# A nanobody against an MmcQ/YjbR family DNA-binding protein

The surface this nanobody covers is a largely nonpolar patch on an MmcQ/YjbR family DNA-binding protein from Chloroflexota. A loop of prolines and glycine leads into an alanine-rich helix, a second helix lies alongside, and charged residues line the rim.

Target sequence: MVTDGDRAAEEGLAGIRAVLAGFEDVEERLSHGEAAWFVRGGRQVAMFADRHHDDRVAVWIAAPPGVQAALVAARPDRYFRPTYVGPRGWVGAWLDTDCDRDEIGGLLLMAVELARGGRHRRRR

Starting nanobody: EVQLVESGGGLVQPGRSLTLSCAASGFTISGYLMGWYRQAPGKQRELVAAILDVLIIYADSVKGRFTISRDNAKNSIYLQMNSLRPEDTALYYCAAWLDSDTPDYWGQGTQVTVSS

Folding the sequences together gives this model.
């Protein structure tokens, strides 16, 4: 039987992979039994959190200063501060609710740039 | 001497529009999260909208009605507020995150009052 959580996990993971497949330098690995994405020669981009210590489905995404707090303040039903990496500014996005897939996609693109070591570089 | 200076507030009727502006000096806004907060009397300050590169964040209460934008050449951000409601009445603040998870800099605020 496919539960709502199983459906959310399948759809969420496929969505993340679709976004990240466009980057030649992004690799998917297993990390603590979950899919995780890294820039080759760089830092971690994101980690899938499928019922990780709860009954929820989420993705944890590396984020620059202020983004975690702003998202949680604006959309507390959709974003949260994850354990372990949350103190370092990563943001969690729930995938087992009516989430904004385009917004999450944008966060993933930003996280790739951050993982390449280009986060907050001056433009111009 | 980072400064954020808001303008564009005023008294408007429900259903009308206003555009708020925030001009930044002392740093270049490109590459930093910038946003708008608001505070109604007796309430906590709340995030309205924020922008960094392709990332745009809106509070649920304003999504579809408000649009945040950025003009790097003028070192400014804007908030286009359409279909204004009495509950949008608040003091609106420009905010910048340079180094920390909370805004490092705030403007003085510009008042928006939506009333018949």
């Amino acid at each position: 039987m496919v539960t709502d959580g199983d459906r959310a996990a399948e759809e969420g993971l496929a969505g993340i992979r679709a976004v990240l497949a466009g980057f030649e330098d992004v690799e998917e690995r297993l990390s603590h039994g979950e899919a995780a994405w890294f820039v080759r020669g760089g830092r971690q981009v994101a980690m899938f959190a499928d019922r990780h210590h709860d009954d929820r489905v989420a993705v944890w995404i590396a984020a620059p200063p202020g983004v975690q707090a702003a998202l949680v303040a604006a959309r507390p039903d959709r974003y949260f501060r994850p354990t372990y990496v949350g103190p370092r500014g990563w943001v969690g996005a729930w995938l087992d609710t009516d989430c904004d897939r385009d917004e999450i996609g944008g966060l993933l693109l930003m996280a790739v740039e951050l993982a390449r070591g280009g986060r907050h570089r001056r433009r111009r | 001497e980072v400064q954020l200076v808001e303008s564009g507030g005023g008294l408007v009727q429900p259903g009308r529009s206003l555009t708020l502006s925030c001009a930044a000096s002392g740093f270049t806004i490109s590459g930093y999260l910038m946003g708008w907060y608001r505070q109604a009397p007796g309430k906590q300050r709340e995030l309205v909208a924020a922008i960094l590169d392709v990332l745009i964040i809106y509070a649920d209460s304003v999504k579809g009605r408000f649009t945040i934008s950025r003009d790097n050449a003028k070192n400014s951000i804007y908030l286009q507020m359409n279909s204004l409601r009495p509950e949008d009445t608040a003091l609106y603040y420009c905010a910048a995150w340079l180094d920390s998870d909370t805004p490092d800099y705030w403007g003085q605020g510009t008042q928006v009052t939506v009333s018949s």

At the outset, binder Leu33, Leu52 and Trp97 cover the target's Pro64 to Val67 stretch. Binder Leu47 and Ile57 lie along the first helix, and binder Leu55 reaches the second.

Every structure here is predicted, and every binding outcome is computed from those structures rather than measured. Residues are numbered sequentially along each chain, not by an antibody scheme. Each mutant is built on and compared with the incumbent, the best design so far.

## Mutant 1: threonine 28 to tyrosine

With tyrosine in place, predicted binding is weaker than for the incumbent, the starting design. Neither side chain at this CDR1 position holds a steady contact with the target, so the contacts do not explain the loss.

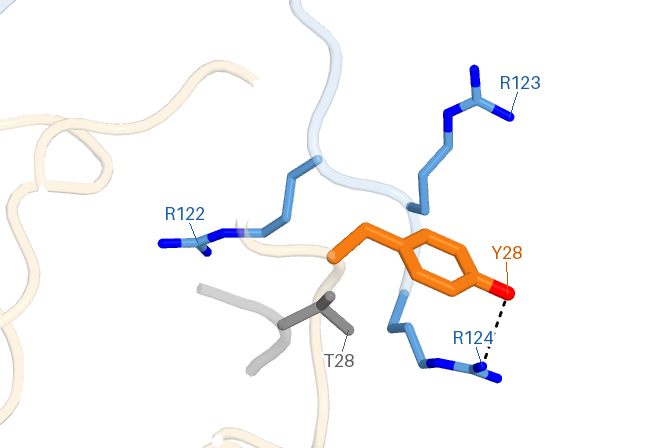
Threonine 28 to tyrosine, with the old side chain gray, the new one orange, and target Arg122, Arg123 and Arg124 blue. Only one of the repeated predictions is pictured each time, with dashes for its possible hydrogen bonds; the text goes by what most predictions agree on, which may be fewer bonds.

## Mutant 2: aspartate 53 to glutamate, isoleucine 56 to lysine, aspartate 99 to glutamate, aspartate 101 to asparagine

With these substitutions, computed binding comes out about equal to the incumbent's. In CDR3, Asn101 gains a hydrogen bond to the backbone of target Gly66, while the other three positions remain marginal or out of contact. Binder Leu55 loses its packing against target Val67. Gains and losses may cancel, and the set is not kept.

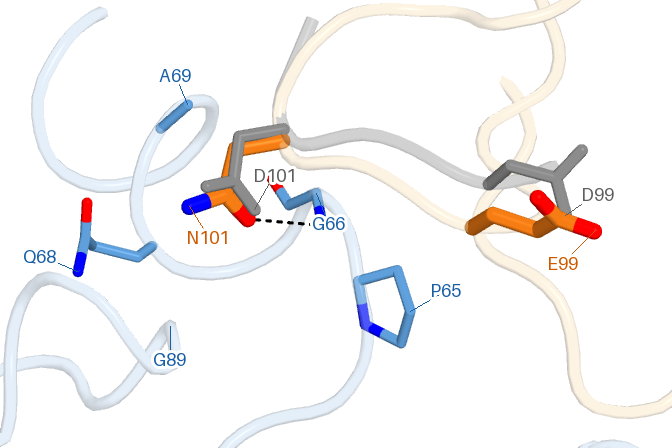
Aspartate 101 to asparagine and aspartate 99 to glutamate, with target Pro65, Gly66 and Gln68.

## Mutant 3: alanine 59 to tryptophan

Modelled binding holds steady, so the incumbent stays. Ala59 in CDR2 only grazes target Ala74, whereas tryptophan rests against both Ala73 and Ala74. Binder Tyr32 also meets target His120. Extra contact does not automatically bring a predicted gain.

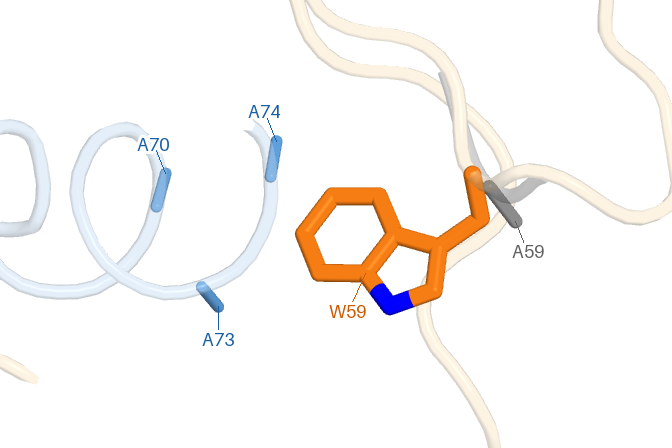
Alanine 59 to tryptophan, with the old binder laid onto the new pose beside target Ala70, Ala73 and Ala74.

## Mutant 4: aspartate 53 to glutamate

The prediction for this substitution alone is that binding goes down. The CDR2 side chain keeps its charge and grows by one carbon, but neither version steadily touches the target, leaving the cause unclear.

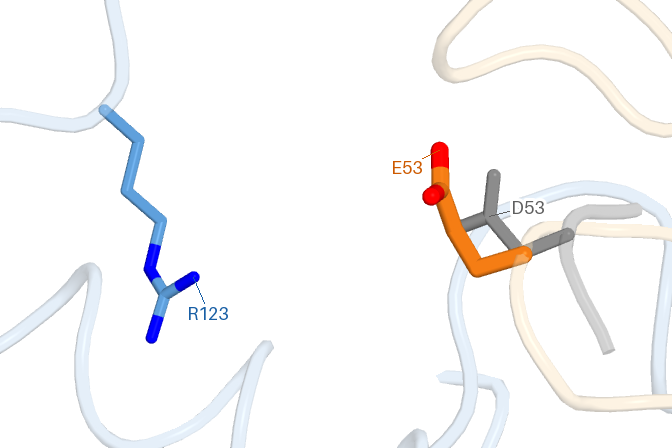
Aspartate 53 to glutamate, with target Arg123.

## Mutant 5: isoleucine 57 to glutamate

Glutamate here is predicted to be a major setback. Ile57 in CDR2 packs against target Leu71, and the mutant cannot be placed on the target with confidence. A plausible reason is the cost of stripping water from a carboxylate to set it against a leucine.

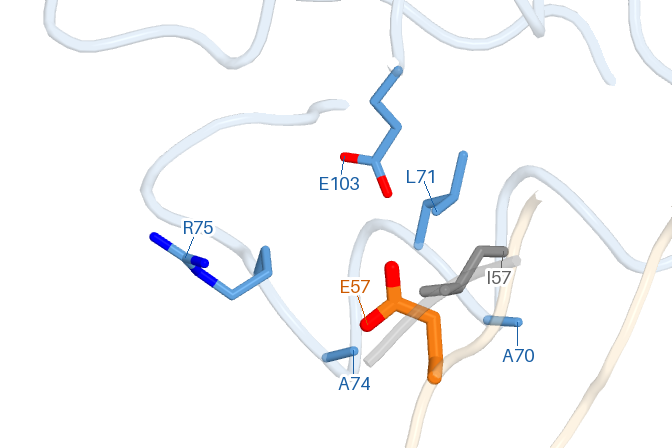
Isoleucine 57 to glutamate, with target Ala70, Leu71, Ala74 and Arg75.

## Mutant 6: isoleucine 56 to lysine

Relative to the incumbent, lysine strengthens the modelled association. Both side chains at this CDR2 position merely brush target Glu103. Longer-range attraction between opposite charges may help, though no salt bridge appears. Lys56, which was also part of the neutral mutant 2, is carried forward in the new incumbent.

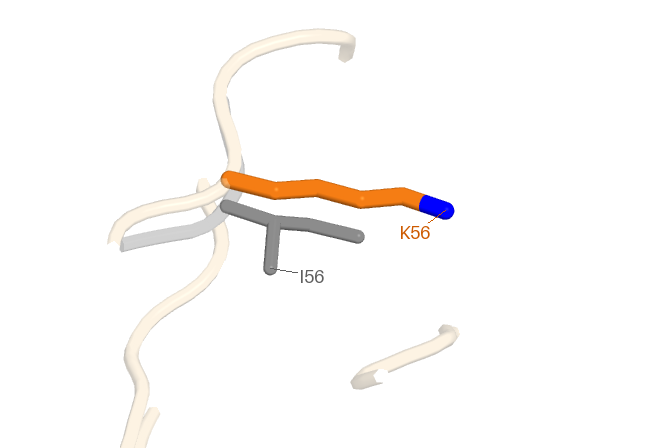
Isoleucine 56 to lysine, with no target residue close enough to be drawn.

## Mutant 7: leucine 52 to phenylalanine, lysine 56 to isoleucine, tyrosine 58 to phenylalanine, alanine 59 to leucine

With these CDR2 substitutions in place, predicted binding is far weaker. Binder Phe52 keeps leucine's contacts with target Pro64 and Met110 but loses His120. The other positions keep their contacts, including the hydrogen bond from the backbone of residue 58 to target Arg75. Undoing Lys56 probably contributes, but the large drop cannot be assigned to one change.

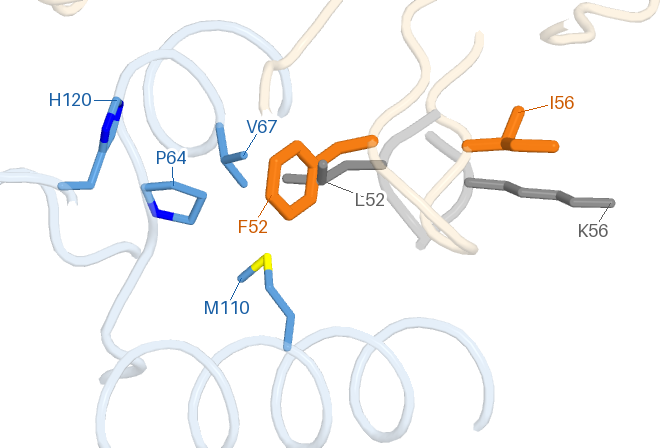
Leucine 52 to phenylalanine and lysine 56 to isoleucine, with target Pro64, Val67, Met110 and His120.

## Mutant 8: leucine 33 to alanine

With alanine, computed binding comes out far weaker than the incumbent's. Leu33 in CDR1 covers target Gly66 and Val67, and trimming it leaves no reliable binding geometry. In this incumbent, the neighboring side chains presumably cannot make up for the missing nonpolar surface.

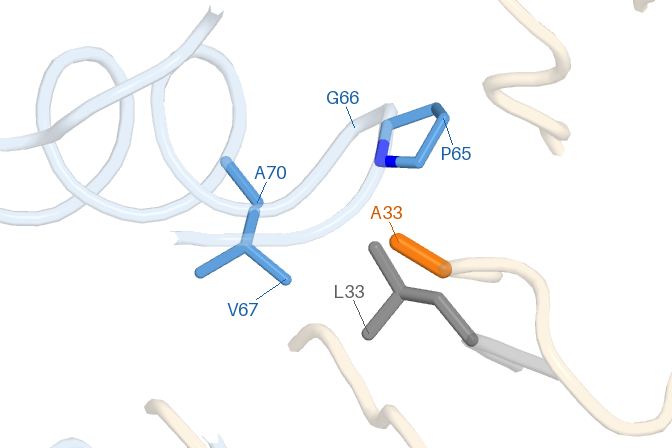
Leucine 33 to alanine, with target Pro65, Gly66, Val67 and Ala70.

## Mutant 9: leucine 33 to tyrosine, tryptophan 97 to glutamine, serine 100 to phenylalanine, aspartate 101 to methionine

Modelled binding deteriorates sharply. In the incumbent, Leu33 and CDR3's Trp97 both press on target Gly66, which binder Ser100 and Asp101 touch lightly. The mutant has no trustworthy placement. Reshaping so much around one glycine may spoil a close fit, although no single substitution is isolated.

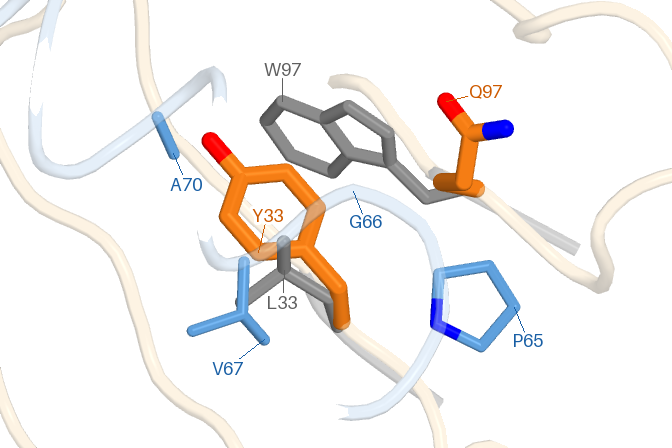
Leucine 33 to tyrosine and tryptophan 97 to glutamine, with target Pro65, Gly66 and Val67.

## Mutant 10: aspartate 101 to asparagine

For asparagine alone, the computed verdict is that binding is down. Binder Asp101 skims target Gly66 and Ala69, whereas the amide, which can donate hydrogen bonds, bonds to the Gly66 backbone and to Gln68. Elsewhere, binder Tyr58 and Asp60 lose their hold on target Arg75, so the local gain may come at a cost across the interface.

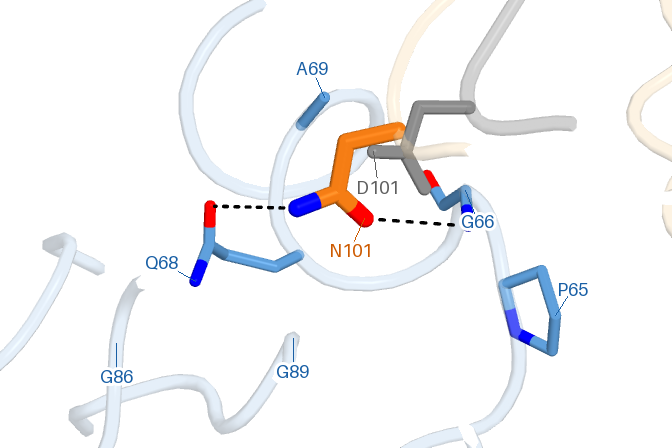
Aspartate 101 to asparagine, with target Gly66, Gln68 and Ala69.

## Mutant 11: leucine 33 to isoleucine

Isoleucine is expected to be a setback. It still packs against target Gly66 and Val67, but binder Trp97 comes away from Gly66, perhaps because branching nearer the backbone alters the fit. New contacts from binder Tyr32, Asp53 and Lys63 to target Arg122, His120 and Glu103, respectively, apparently do not compensate.

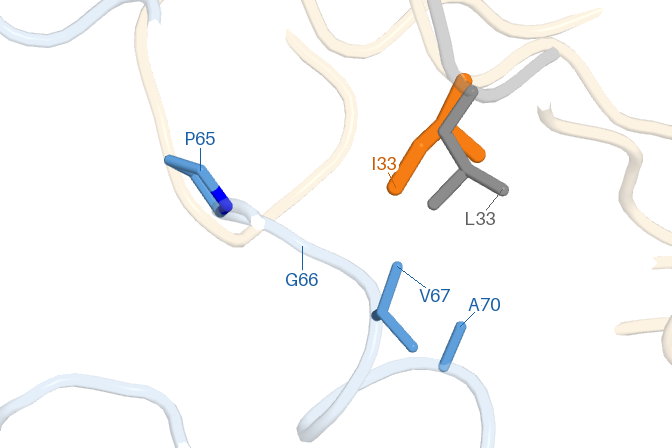
Leucine 33 to isoleucine, with target Gly66, Val67 and Ala70.

## Mutant 12: leucine 33 to alanine, aspartate 53 to glutamate, valine 54 to glycine, aspartate 99 to asparagine

Relative to the incumbent, this set greatly weakens the predicted association, and no dependable complex emerges. Of the replaced residues, only Leu33 has firm contacts, with target Gly66 and Val67. Ala33 alone has a similar effect on the same incumbent, making it the likeliest cause.

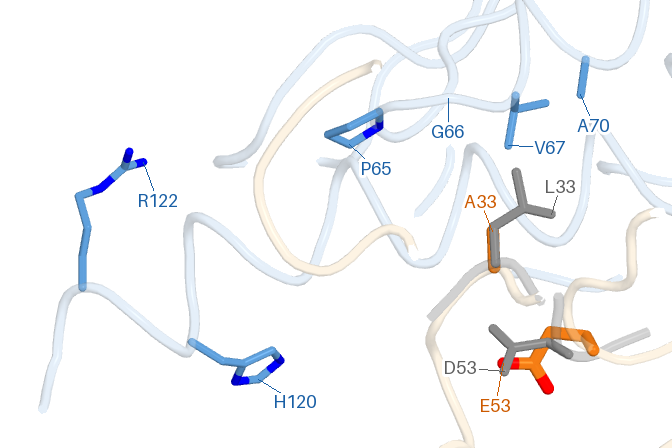
Leucine 33 to alanine and aspartate 53 to glutamate, with target Gly66, Val67, His120 and Arg122.

## Mutant 13: glycine 31 to alanine, leucine 52 to aspartate, leucine 98 to valine, aspartate 101 to serine

With these in place, modelled binding is far weaker. Binder residue 52 trades its packing against target Pro64, Met110 and His120 for a salt bridge to Arg119. Binder Ala31 meets target Arg122, while Val98 and Ser101 in CDR3 make only glancing contact. Binder Leu55 also loses target Val67, and binder Tyr58 its bond to Arg75. Lost nonpolar packing is a reasonable explanation, though the substitutions are not separated.

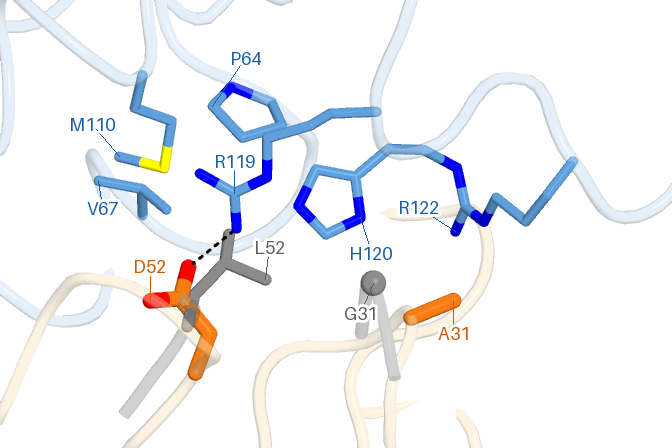
Leucine 52 to aspartate and glycine 31 to alanine, with target Pro64, Met110, Arg119 and Arg122.

## Mutant 14: leucine 33 to lysine

With lysine, predicted binding comes out far weaker, and the binder's position becomes uncertain. Leucine's partners, target Gly66 and Val67, offer no countercharge, so burying an ammonium group there is probably costly.

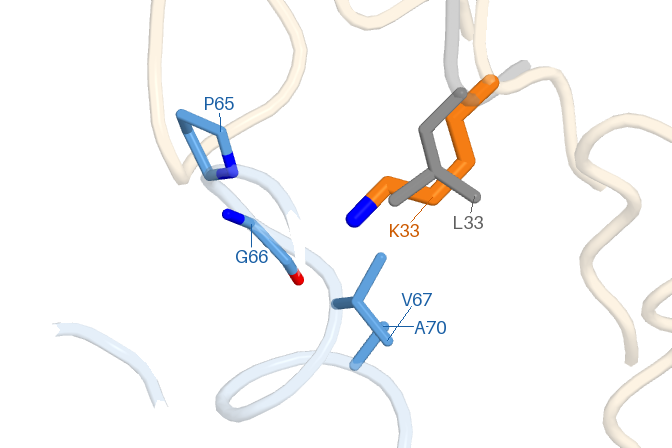
Leucine 33 to lysine, with target Gly66, Val67 and Ala70.

## Mutant 15: leucine 98 to tryptophan

Computed binding holds steady, and leucine stays. Leu98 in CDR3 has no lasting target contact, and tryptophan only brushes target Pro65 and Arg124. The larger ring seems to bury too little surface to matter.

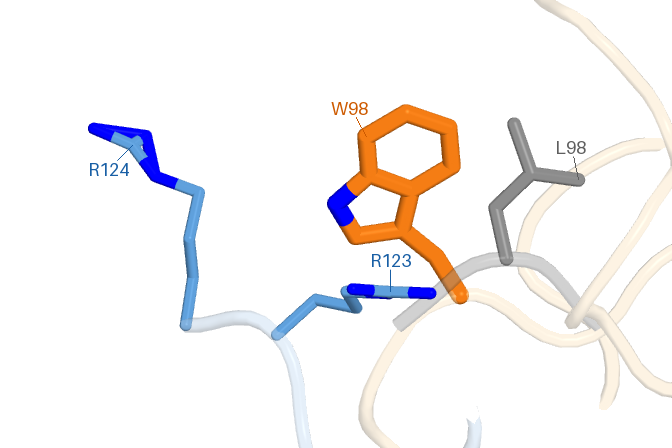
Leucine 98 to tryptophan, with target Arg123 and Arg124.

## Mutant 16: tyrosine 58 to phenylalanine

The prediction for removing this hydroxyl is that binding is flat. Binder residue 58 loses its backbone hydrogen bond to target Arg75 and just grazes Ala74. Binder Leu55 and Asp60 also stop packing against target Met110 and Arg75, respectively. The contacts do not show why these losses are tolerated, and the incumbent keeps its tyrosine.

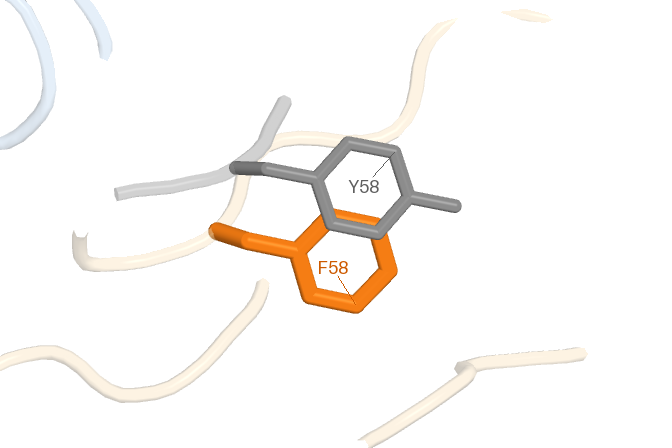
Tyrosine 58 to phenylalanine, with no target residue near enough to be drawn.

## Mutant 17: leucine 55 to tyrosine

Tyrosine is predicted to be an improvement. Leu55 in CDR2 contacts target Val67, Leu107 and Met110. Tyrosine instead lies along the target's second helix, against Glu103, Gly106, Leu107 and Met110, and hydrogen bonds to the Glu103 backbone.

A helical glycine leaves room for a flat ring and exposes nearby backbone to a hydroxyl, which may explain the gain even though binder Tyr58 loses its bond to target Arg75. Tyr55 joins Lys56 in the new incumbent.

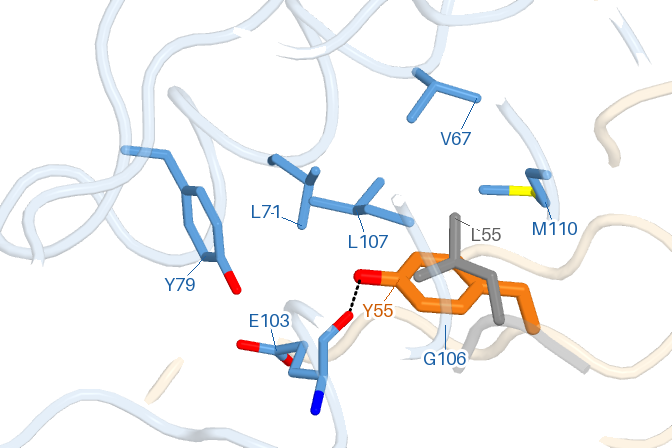
Leucine 55 to tyrosine, with target Glu103, Gly106, Leu107 and Met110.

## Mutant 18: leucine 33 to alanine, leucine 52 to tyrosine, valine 54 to glycine, aspartate 101 to asparagine

Relative to the incumbent, this combination strengthens the modelled association, and all four substitutions are kept. Binder Ala33 retains target Gly66 but gives up Val67. Binder Tyr52 picks up Val67 while keeping leucine's contacts with target Pro64 and Met110. Binder Gly54, like the valine before it, makes no steady contact.

Where binder Asp101 made only light contact, Asn101 hydrogen bonds to the backbone of target Gly66, Gln68 and Ala69 and packs against the latter two. Binder Trp97 adds target Pro65, and binder Tyr58 regains its bond to target Arg75, although binder Asp60 loses a salt bridge to that arginine.

Ala33 and Asn101 each lower predicted binding when tried alone on an earlier incumbent. One reading is that the larger Tyr52 covers what the smaller Ala33 vacates, in a fit that lets Asn101 reach more backbone. No mutant isolates this, and Tyr55 or Gly54 may also matter.

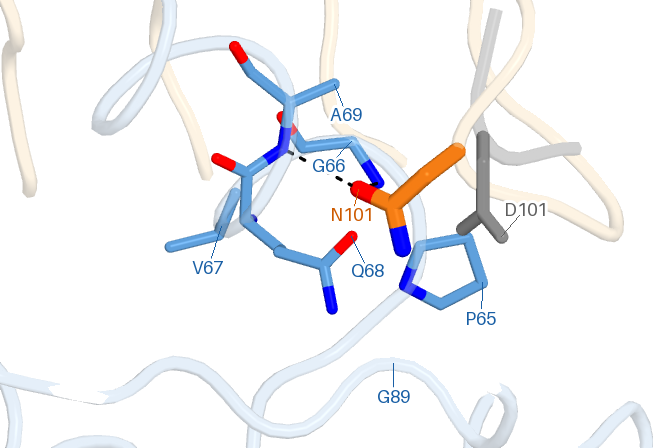
Aspartate 101 to asparagine, with target Gly66, Val67, Gln68 and Ala69.

## The resulting design and what the target asks for

Mutant 18 is the best design overall, with predicted binding far stronger than at the start and a confidently modelled interface. It carries Ala33, Tyr52, Gly54, Tyr55, Lys56 and Asn101.

Final sequence: EVQLVESGGGLVQPGRSLTLSCAASGFTISGYAMGWYRQAPGKQRELVAAIYDGYKIYADSVKGRFTISRDNAKNSIYLQMNSLRPEDTALYYCAAWLDSNTPDYWGQGTQVTVSS

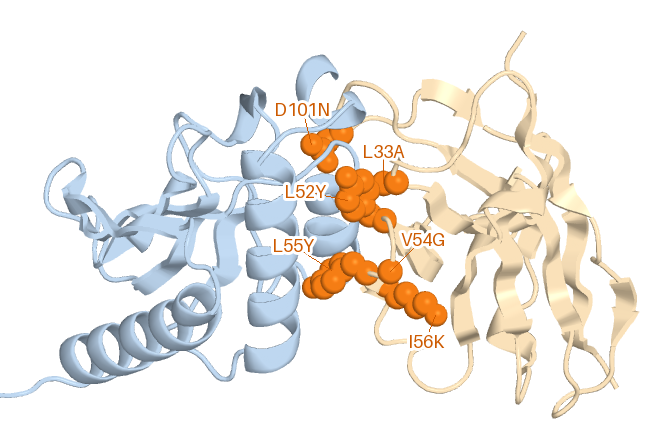
The whole final complex, with the target pale blue, the binder pale orange, and side chains that differ from the start as orange spheres.

The predictions favor an uncharged, closely fitted center. Binder Leu47 and Ile57 supply aliphatic packing along the target's Ala70 to Ala74 stretch, and binder Trp97 covers target Pro65 and Gly66. Tyrosine at binder position 55 suits the helix around target Gly106, and lysine is preferred to isoleucine at the peripheral position 56.

Binder positions 33 and 52 seem best chosen together so that target Val67 stays covered, either by two leucines or by alanine with tyrosine. Asparagine at binder position 101 can engage the target's exposed backbone, but is favored only in the final combination.

The predictions argue against lysine at 33, glutamate at 57 and, less certainly, aspartate at 52, all of which put charge where the binder has nonpolar packing. They also disfavor shrinking or reshaping residue 33 on its own, and they give no reward for tryptophan's extra bulk at 59 or 98.